# Mutations in an antibody Fv against an ABM domain-containing protein

Target, an ABM domain-containing protein: MIIIHAIFQVDPAKQQSFLEEIQPLIHSSREESGNVSYDLYKDTEKENVYMMVEVWKDEEAVASHNTSEHFTSFVSKAKQYLTAPLDIKAYNGELVK

Starting Fv, numbered sequentially along each chain: VH: QVQLQESGPGLVKPSETLSLTCTVSGFSIPSAYLHWVRQAPGKGLEWLGVIFYDVFTNYNTPFTSRLTISVDTSKNQFSLKLSSVTAADTAVYYCARPKAFGSFHWGQGTLVTVSS VL: EIVLTQSPDFQSVTPKEKVTITCRASQSVSTSLHWYQQKPDQSPKLLIKHTSTLASGIPSRFSGSGSGTDFTLTINSLEAEDAATYYCQQASLFTSTFGQGTKLEIK

Predicted starting complex, target first:
């Protein structure tokens, strides 16, 4: 399985718009056949910092996601909401428990 | 159909900046991971880095201080800049994108010679 | 960082013989390993994708196998036109690495 952590540093003035814009991405991503989970978390210690935690079956599923309309539509708009570049980490792993 | 074509000067002087452009067609830049690879004469293939749109880059460790990859979506182009070049940077430079299953679709390559 | 080590670096081979080239990864790459053929003055040509899937237009004498860290390219009944350098590649969305290459000459 592929695990992705994407960190968003969001402009405080645009936080509500960011949260509204990302909802279609979350919904549509969970409907992809290769998606195991797709969840947005808020950092409890850092204001306006969010992390998307994504679990995908394999790299093909990730490639399909990255070419989807819901992903490319969001990415084309994402820069206007962020105060820093998107920070992405990817891991290969298996469910233990 | 997917196509990638490299362009830029074939000769660059030592200590200057090597600058190349890859023009793409048959796909949208926001939907693709775009790579640069090079091959020095008589040597193997060397991965330089990747960009995804303008939000993610990853550079091969030896190049992190000298390499910049950027995109221009309005021109369907992405580019490479390599600063402070030496004769060791003489190579054929390829742009590429992954196909399904992770294999690359390659450009034709362009030779850049670093010489006084 | 993943390092790919090919073996051998060079091999002189007789036509119609079976040739085996190995690629060892420093950590598991699952099946995300590809094989390329490169002839002098040409771009790399995809032979095998995802460890074992033959690329379009590639002769059936080429095959690939392996998983995890150990991968093999096999040329069954070598032909003179197969003289080339062969590279393994690990590729993901976020990075790529190439083996150092294996040069085959026909004798």

All structures and binding outcomes described here are computed predictions, not measurements.

## VH serine 31 to glutamine

This mutation lengthens VH Ser31, which rests against target Thr67 from CDR-H1. The mutant ranks level with the starting design, which remains the running best. The glutamine reaches target Thr72 instead, apparently an even trade of one threonine for another.

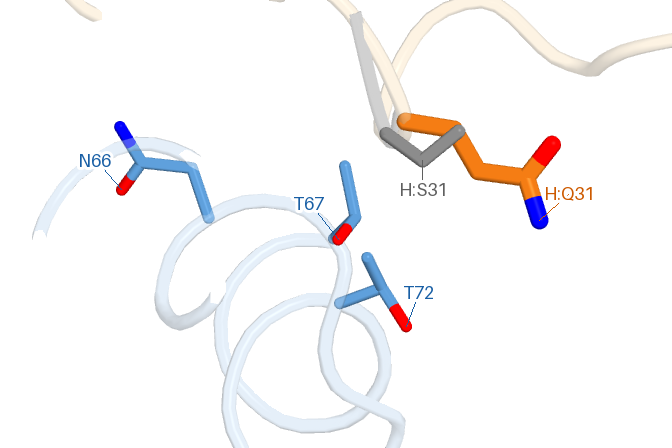
VH serine 31 (gray) to glutamine (orange), with target Asn66, Thr67 and Thr72 (blue). In every panel, a dashed line is a polar contact in that particular model; the text follows the consensus of the predictions, so the two can differ.

## VH serine 31 to histidine and phenylalanine 101 to asparagine; VL alanine 91 to lysine and serine 92 to aspartate

VH Ser31 and Phe101 contact target Thr67 and Glu60, respectively, while VL Ala91 and Ser92 graze target Glu59. Predicted affinity decreases with the four mutations. No reliable pose emerges; an aspartate near Glu59 could be repelled, but its effect is not isolated.

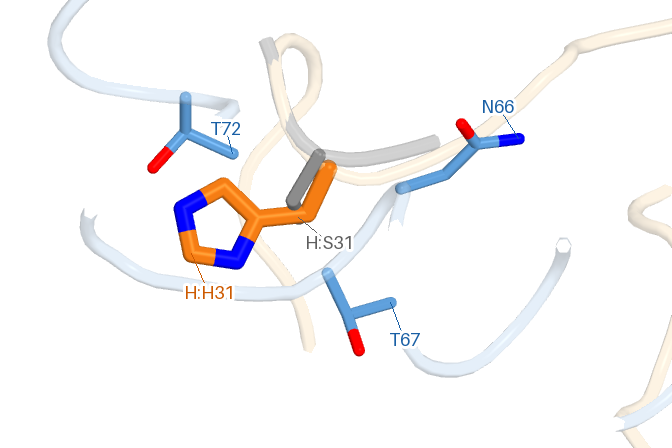
VH serine 31 to histidine, with target Asn66, Thr67 and Thr72.

## VH serine 31 to aspartate and tyrosine 53 to serine

VH Ser31, beside target Thr67, gains a charge, and VH Tyr53 loses the CDR-H2 ring that covers target Val75 and Ser76. The mutant ranks worse and cannot be placed with confidence. Lost packing against the target helix is a plausible cause, though the aspartate may contribute.

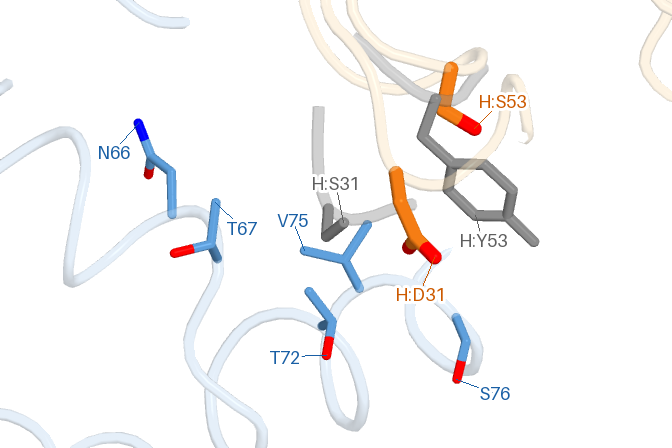
VH serine 31 to aspartate and tyrosine 53 to serine, with target Thr67, Val75 and Ser76.

## VH serine 31 to tyrosine

An aromatic ring replaces VH Ser31 next to target Thr67. Predicted affinity is essentially unchanged, and the serine stays. The tyrosine meets target Thr72, and VH Phe52 picks up target Asn66. As with glutamine, extra reach seems to bring no net benefit.

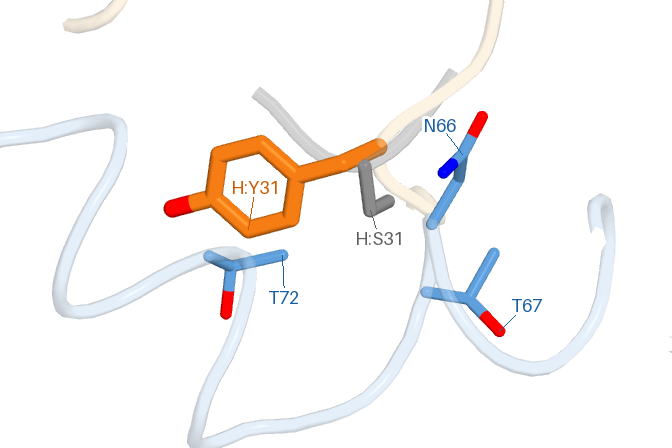
VH serine 31 to tyrosine, with target Asn66, Thr67 and Thr72.

## VH proline 30 to leucine, tyrosine 53 to phenylalanine and valine 55 to isoleucine; VL alanine 91 to lysine

VH Tyr53 lies against target Val75 and Ser76, and VH Val55 against target Leu86. VH Pro30 only brushes target Asn66 and Thr72, as VL Ala91 does target Glu59. The ranking hardly moves, so none of the mutations is kept. VH Ile55 adds a backbone hydrogen bond with Leu86, while VH Phe53 loses Ser76, so gains and losses may cancel.

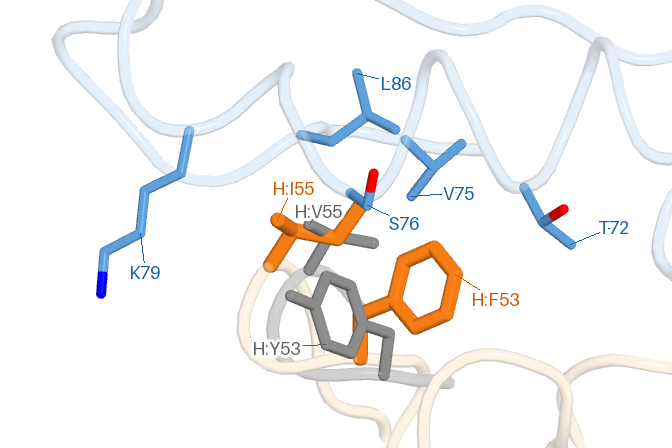
VH valine 55 to isoleucine and tyrosine 53 to phenylalanine, with target Val75, Ser76 and Leu86.

## VH phenylalanine 52 to tyrosine

A hydroxyl is added to VH Phe52, which sits against target Phe71 and Val75. This mutant ranks worse. Its pose is uncertain, but a polar group may be costly to bury among these hydrophobic side chains.

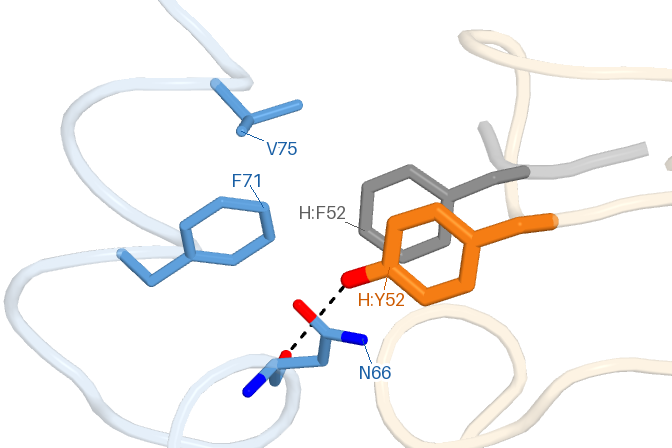
VH phenylalanine 52 to tyrosine, with target Asn66, Phe71 and Val75.

## VL serine 92 to phenylalanine and phenylalanine 94 to tyrosine

In CDR-L3, VL Ser92 scarcely reaches target Glu59, while VL Phe94 contacts target Ile4, Ile88 and Ala90. Predicted affinity increases greatly, and the double mutant becomes the running best.

VL Phe92 spreads across target Ile2, Glu59, Ala90, Tyr91 and Asn92, and VL Tyr94 retains Ile88 and Ala90. VH Phe52 gains target Asn66, while VH Asp54 loses its salt bridge to target Lys79. The new ring's coverage of the target strands probably explains much of the gain, although neither mutation is tested alone.

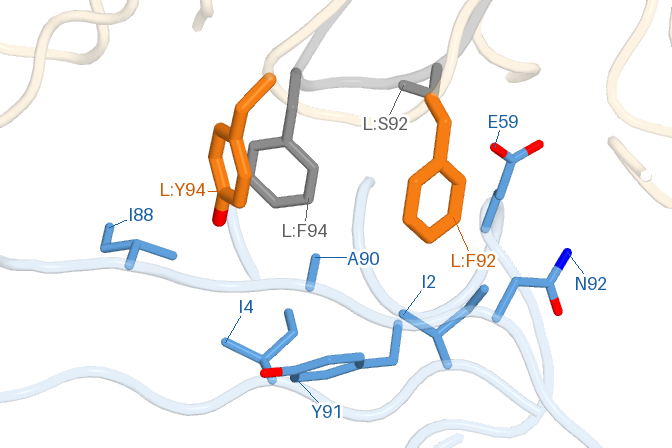
VL serine 92 to phenylalanine and phenylalanine 94 to tyrosine, with target Ile2, Glu59, Ile88 and Ala90.

## VL tyrosine 94 to methionine

A flexible side chain replaces VL Tyr94, which lies over target Ile88 and Ala90. The mutant ranks worse than the running best. Methionine keeps only Ile88, and VH Phe52 loses target Asn66, although other VH contacts form with target Thr72 and Lys79. A flat ring probably spans this strand better.

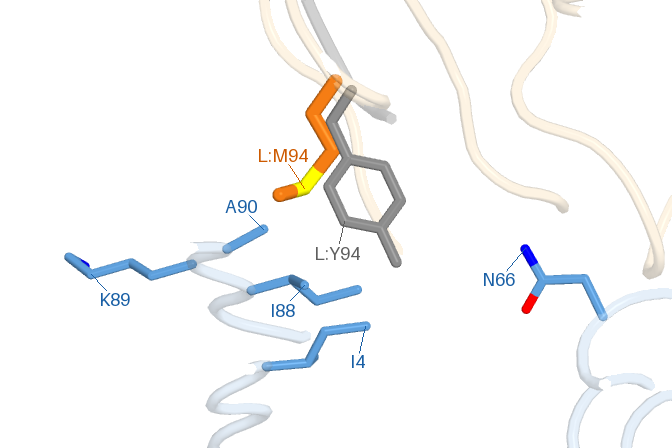
VL tyrosine 94 to methionine, with target Ile88, Lys89 and Ala90.

## VH tyrosine 53 to phenylalanine, alanine 100 to proline and phenylalanine 104 to aspartate; VL phenylalanine 92 to alanine

VH Tyr53 contacts target Val75, and VL Phe92 covers the patch around target Ile2 and Ala90. In CDR-H3, VH Ala100 skims target Glu60 and Ala63, and VH Phe104 makes no lasting target contact. Predicted affinity decreases sharply, leaving no dependable pose. Removing the VL ring is a likely cost, but the proline and aspartate could also distort CDR-H3.

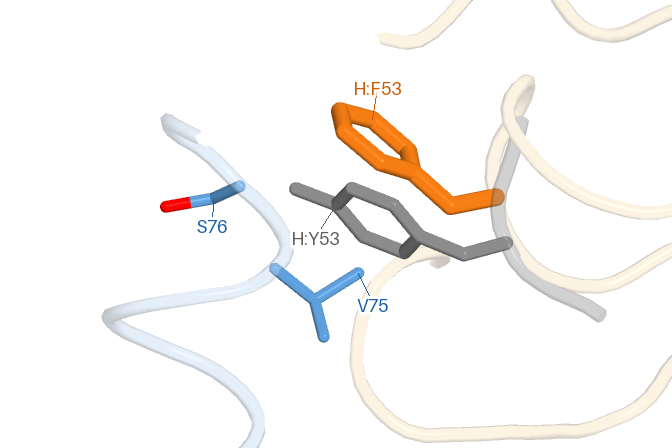
VH tyrosine 53 to phenylalanine, with target Val75 and Ser76.

## VH valine 55 to isoleucine

VH Val55 now touches target Val75 and Leu86 and shares a backbone hydrogen bond with the latter. With isoleucine, the design ranks better and becomes the running best. The partners are unchanged, so the contacts alone do not explain the gain; the extra carbon may fill the hydrophobic space more snugly.

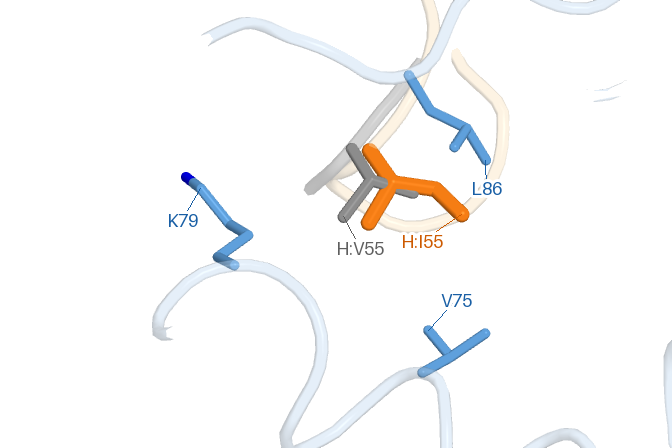
VH valine 55 to isoleucine, with target Val75, Lys79 and Leu86.

## VH phenylalanine 52 to glycine and phenylalanine 101 to arginine; VL serine 32 to lysine and tyrosine 94 to threonine

VH Phe52 contacts target Asn66, Phe71 and Ile88, and VH Phe101 meets target Glu60. VL Ser32 hydrogen-bonds to target Glu59, and VL Tyr94 covers target Ile88 and Ala90. The mutant ranks far worse and has no well-defined pose. Losing three interface rings together probably removes too much packing.

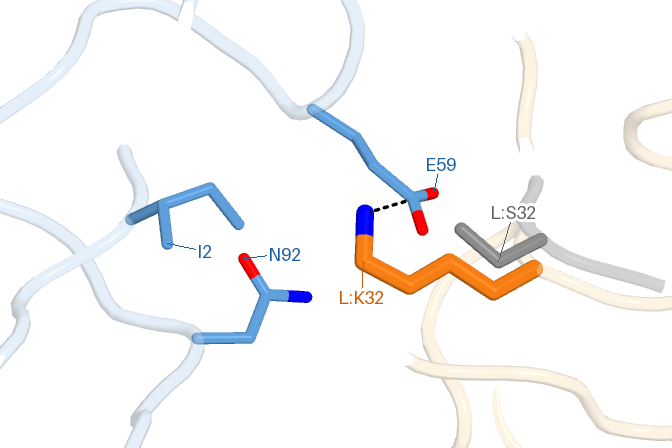
VL serine 32 to lysine, with target Ile2, Glu59 and Asn92.

## VH tyrosine 33 to methionine; VL serine 30 to aspartate, leucine 93 to glycine and tyrosine 94 to alanine

VH Tyr33 hydrogen-bonds to target Asn66, and VL Ser30 grazes target Asn92. VL Leu93 rests on target Val62, and VL Tyr94 on target Ile88 and Ala90. A large decrease in predicted affinity follows.

The Fv adopts a different pose, with VH Met33 on target Ile88, VL Ala94 on target Asp87 and the VL Gly93 backbone hydrogen-bonded to target Lys89. The bulky CDR-L3 side chains may have helped hold the earlier orientation.

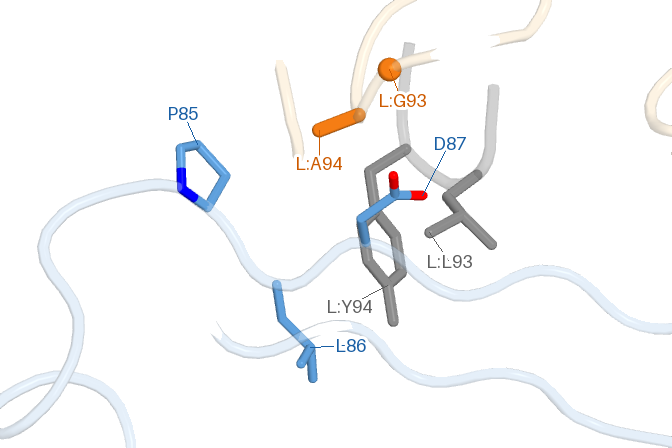
VL leucine 93 to glycine and tyrosine 94 to alanine, with target Pro85, Leu86 and Asp87, the old binder overlaid on the new pose.

## VH proline 30 to isoleucine

VH Pro30 has no stable target contact in the running best. The isoleucine mutant ranks far worse. The new side chain reaches target Ser76 and the pose shifts: VH Tyr33 and Phe52 lose target Asn66, and VH Phe52 also loses target Ile88. This seems to outweigh the gains, which include a restored salt bridge between VH Asp54 and target Lys79.

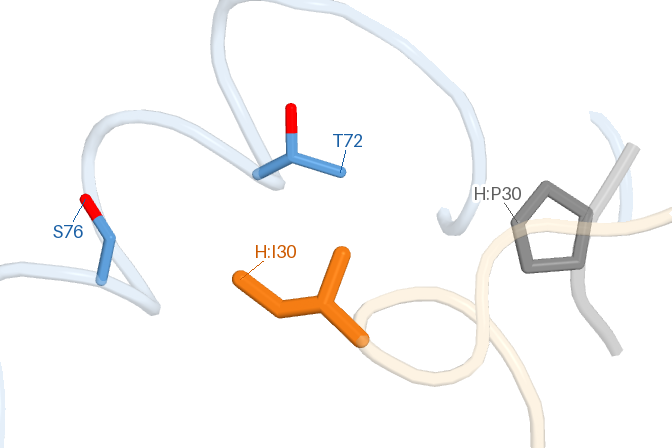
VH proline 30 to isoleucine, with target Thr72 and Ser76, the old binder overlaid on the new pose.

## VH alanine 32 to aspartate, aspartate 54 to glutamine and isoleucine 55 to lysine; VL leucine 93 to glutamine

VH Ala32 and Asp54 lightly touch target Asn66 and Lys79, respectively. VH Ile55 sits against target Val75 and Leu86, and VL Leu93 against target Val62. Predicted affinity decreases steeply, and the pose is unresolved. Polar replacements at two hydrophobic contacts are a likely cause, though no single mutation can be blamed.

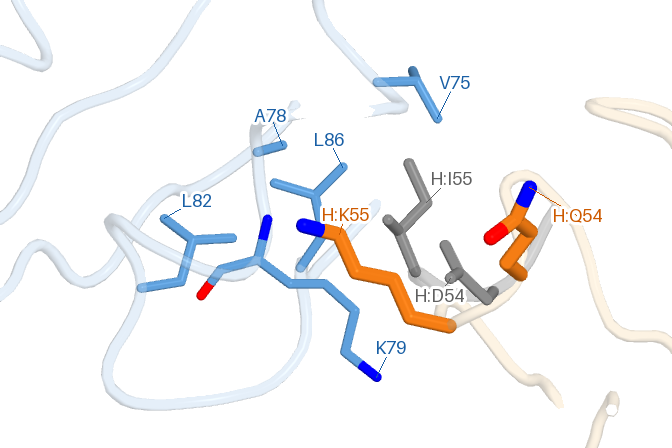
VH isoleucine 55 to lysine and aspartate 54 to glutamine, overlaid on the earlier pose, with target Val75, Lys79 and Leu86.

## VH tyrosine 53 to phenylalanine

Here VH Tyr53 hydrogen-bonds to the backbone of target Asn66 and contacts target Phe71, Thr72 and Val75. Without its hydroxyl, the design ranks worse. Phenylalanine keeps Thr72 and Val75 but loses the bond and Phe71, suggesting that the hydroxyl anchors the ring in this particular pose.

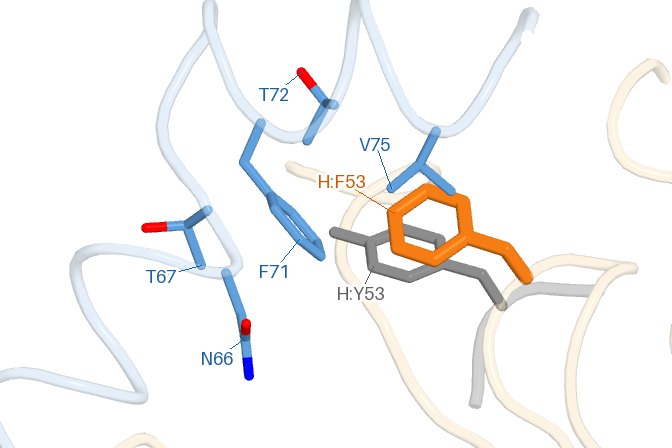
VH tyrosine 53 to phenylalanine, with target Asn66, Phe71, Thr72 and Val75.

## VH phenylalanine 52 to leucine and tyrosine 53 to phenylalanine; VL serine 32 to arginine and threonine 95 to valine

VH Phe52 contacts target Asn66, Phe71 and Ile88, and VH Tyr53 bonds to the Asn66 backbone. VL Ser32, in CDR-L1, hydrogen-bonds to target Glu59, while VL Thr95 has no consistent target partner. Predicted affinity increases, and all four mutations enter the running best.

VL Arg32 forms a salt bridge with Glu59. In a shifted pose, VH Leu52 only brushes Phe71 and Ile88, VH Phe53 meets target Val75 and Ser76, and VH Tyr33 loses its bond to Asn66. VH Ile55, VL Leu93 and VL Tyr94 gain target Lys79, Ile4 and Lys89, respectively; VL Val95 still lacks a partner. The charge pair and new packing may together outweigh the lost hydrogen bonds.

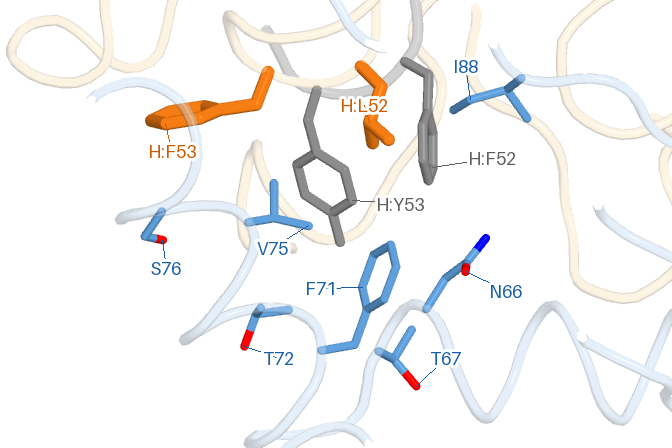
VH phenylalanine 52 to leucine and tyrosine 53 to phenylalanine, with target Phe71, Val75, Ser76 and Ile88.

## VH proline 30 to isoleucine, in the new background

VH Pro30 now rests on target Thr72 and Val75. The mutant ranks about the same, so proline stays. Isoleucine adds target Ser76, and VH Ser31 gains target Phe71 and hydrogen bonds to Thr72 and the Asn66 backbone, while VL Leu93 loses target Ile4. This pose apparently accommodates a residue that the previous one could not.

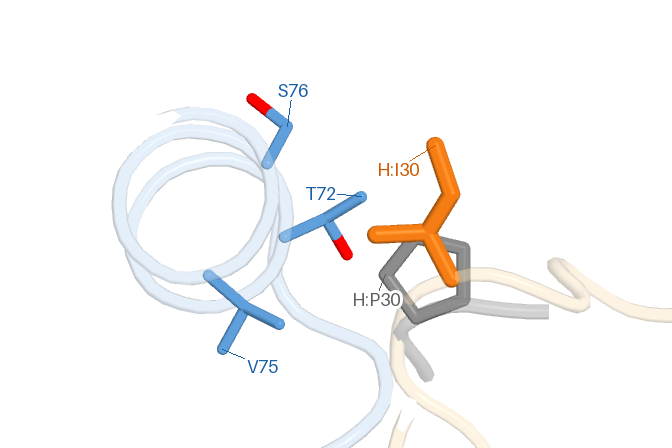
VH proline 30 to isoleucine, with target Thr72, Val75 and Ser76.

## The final design and what the predictions favor

The overall best carries VH Leu52, Phe53 and Ile55 with VL Arg32, Phe92, Tyr94 and Val95. It ranks far better than the start, and its interface is predicted with confidence.

Final Fv: VH: QVQLQESGPGLVKPSETLSLTCTVSGFSIPSAYLHWVRQAPGKGLEWLGVILFDIFTNYNTPFTSRLTISVDTSKNQFSLKLSSVTAADTAVYYCARPKAFGSFHWGQGTLVTVSS VL: EIVLTQSPDFQSVTPKEKVTITCRASQSVSTRLHWYQQKPDQSPKLLIKHTSTLASGIPSRFSGSGSGTDFTLTINSLEAEDAATYYCQQAFLYVSTFGQGTKLEIK

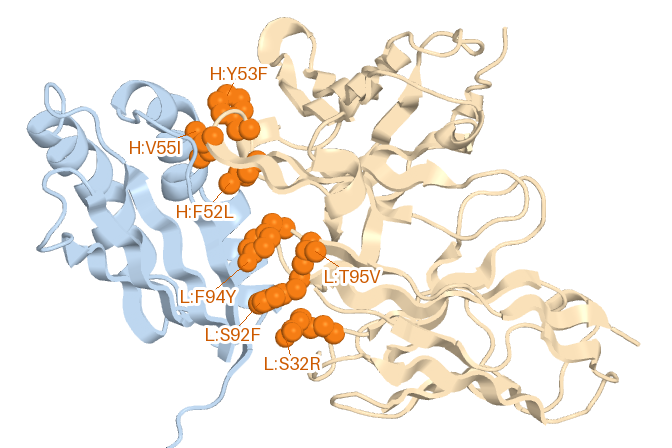
The final complex, with the target pale blue, the Fv pale orange and mutated side chains as orange spheres.

The predictions favor aromatic rings at VL 92 and 94, covering the target strands around Ile2, Ile88 and Ala90. In the final model, VL Tyr94 also hydrogen-bonds to the backbone of Ile88 and Ala90, and hydrophobic VL Leu93 meets target Ile4 and Val62. On the VH side, they favor isoleucine at 55 against target Val75 and Leu86, and a ring at 53 against the helix, with the value of its hydroxyl depending on the pose. VH Phe56 and Phe101 retain their packing on target Ile88 and Glu60, respectively. Arginine at VL 32 complements target Glu59, although its benefit is seen only in combination.

The predictions disfavor tyrosine at VH 52, methionine at VL 94, and combinations that make the main hydrophobic contacts tiny or polar. Enlarging VH 31 alone brings no predicted gain, and isoleucine at VH 30 is neutral at best.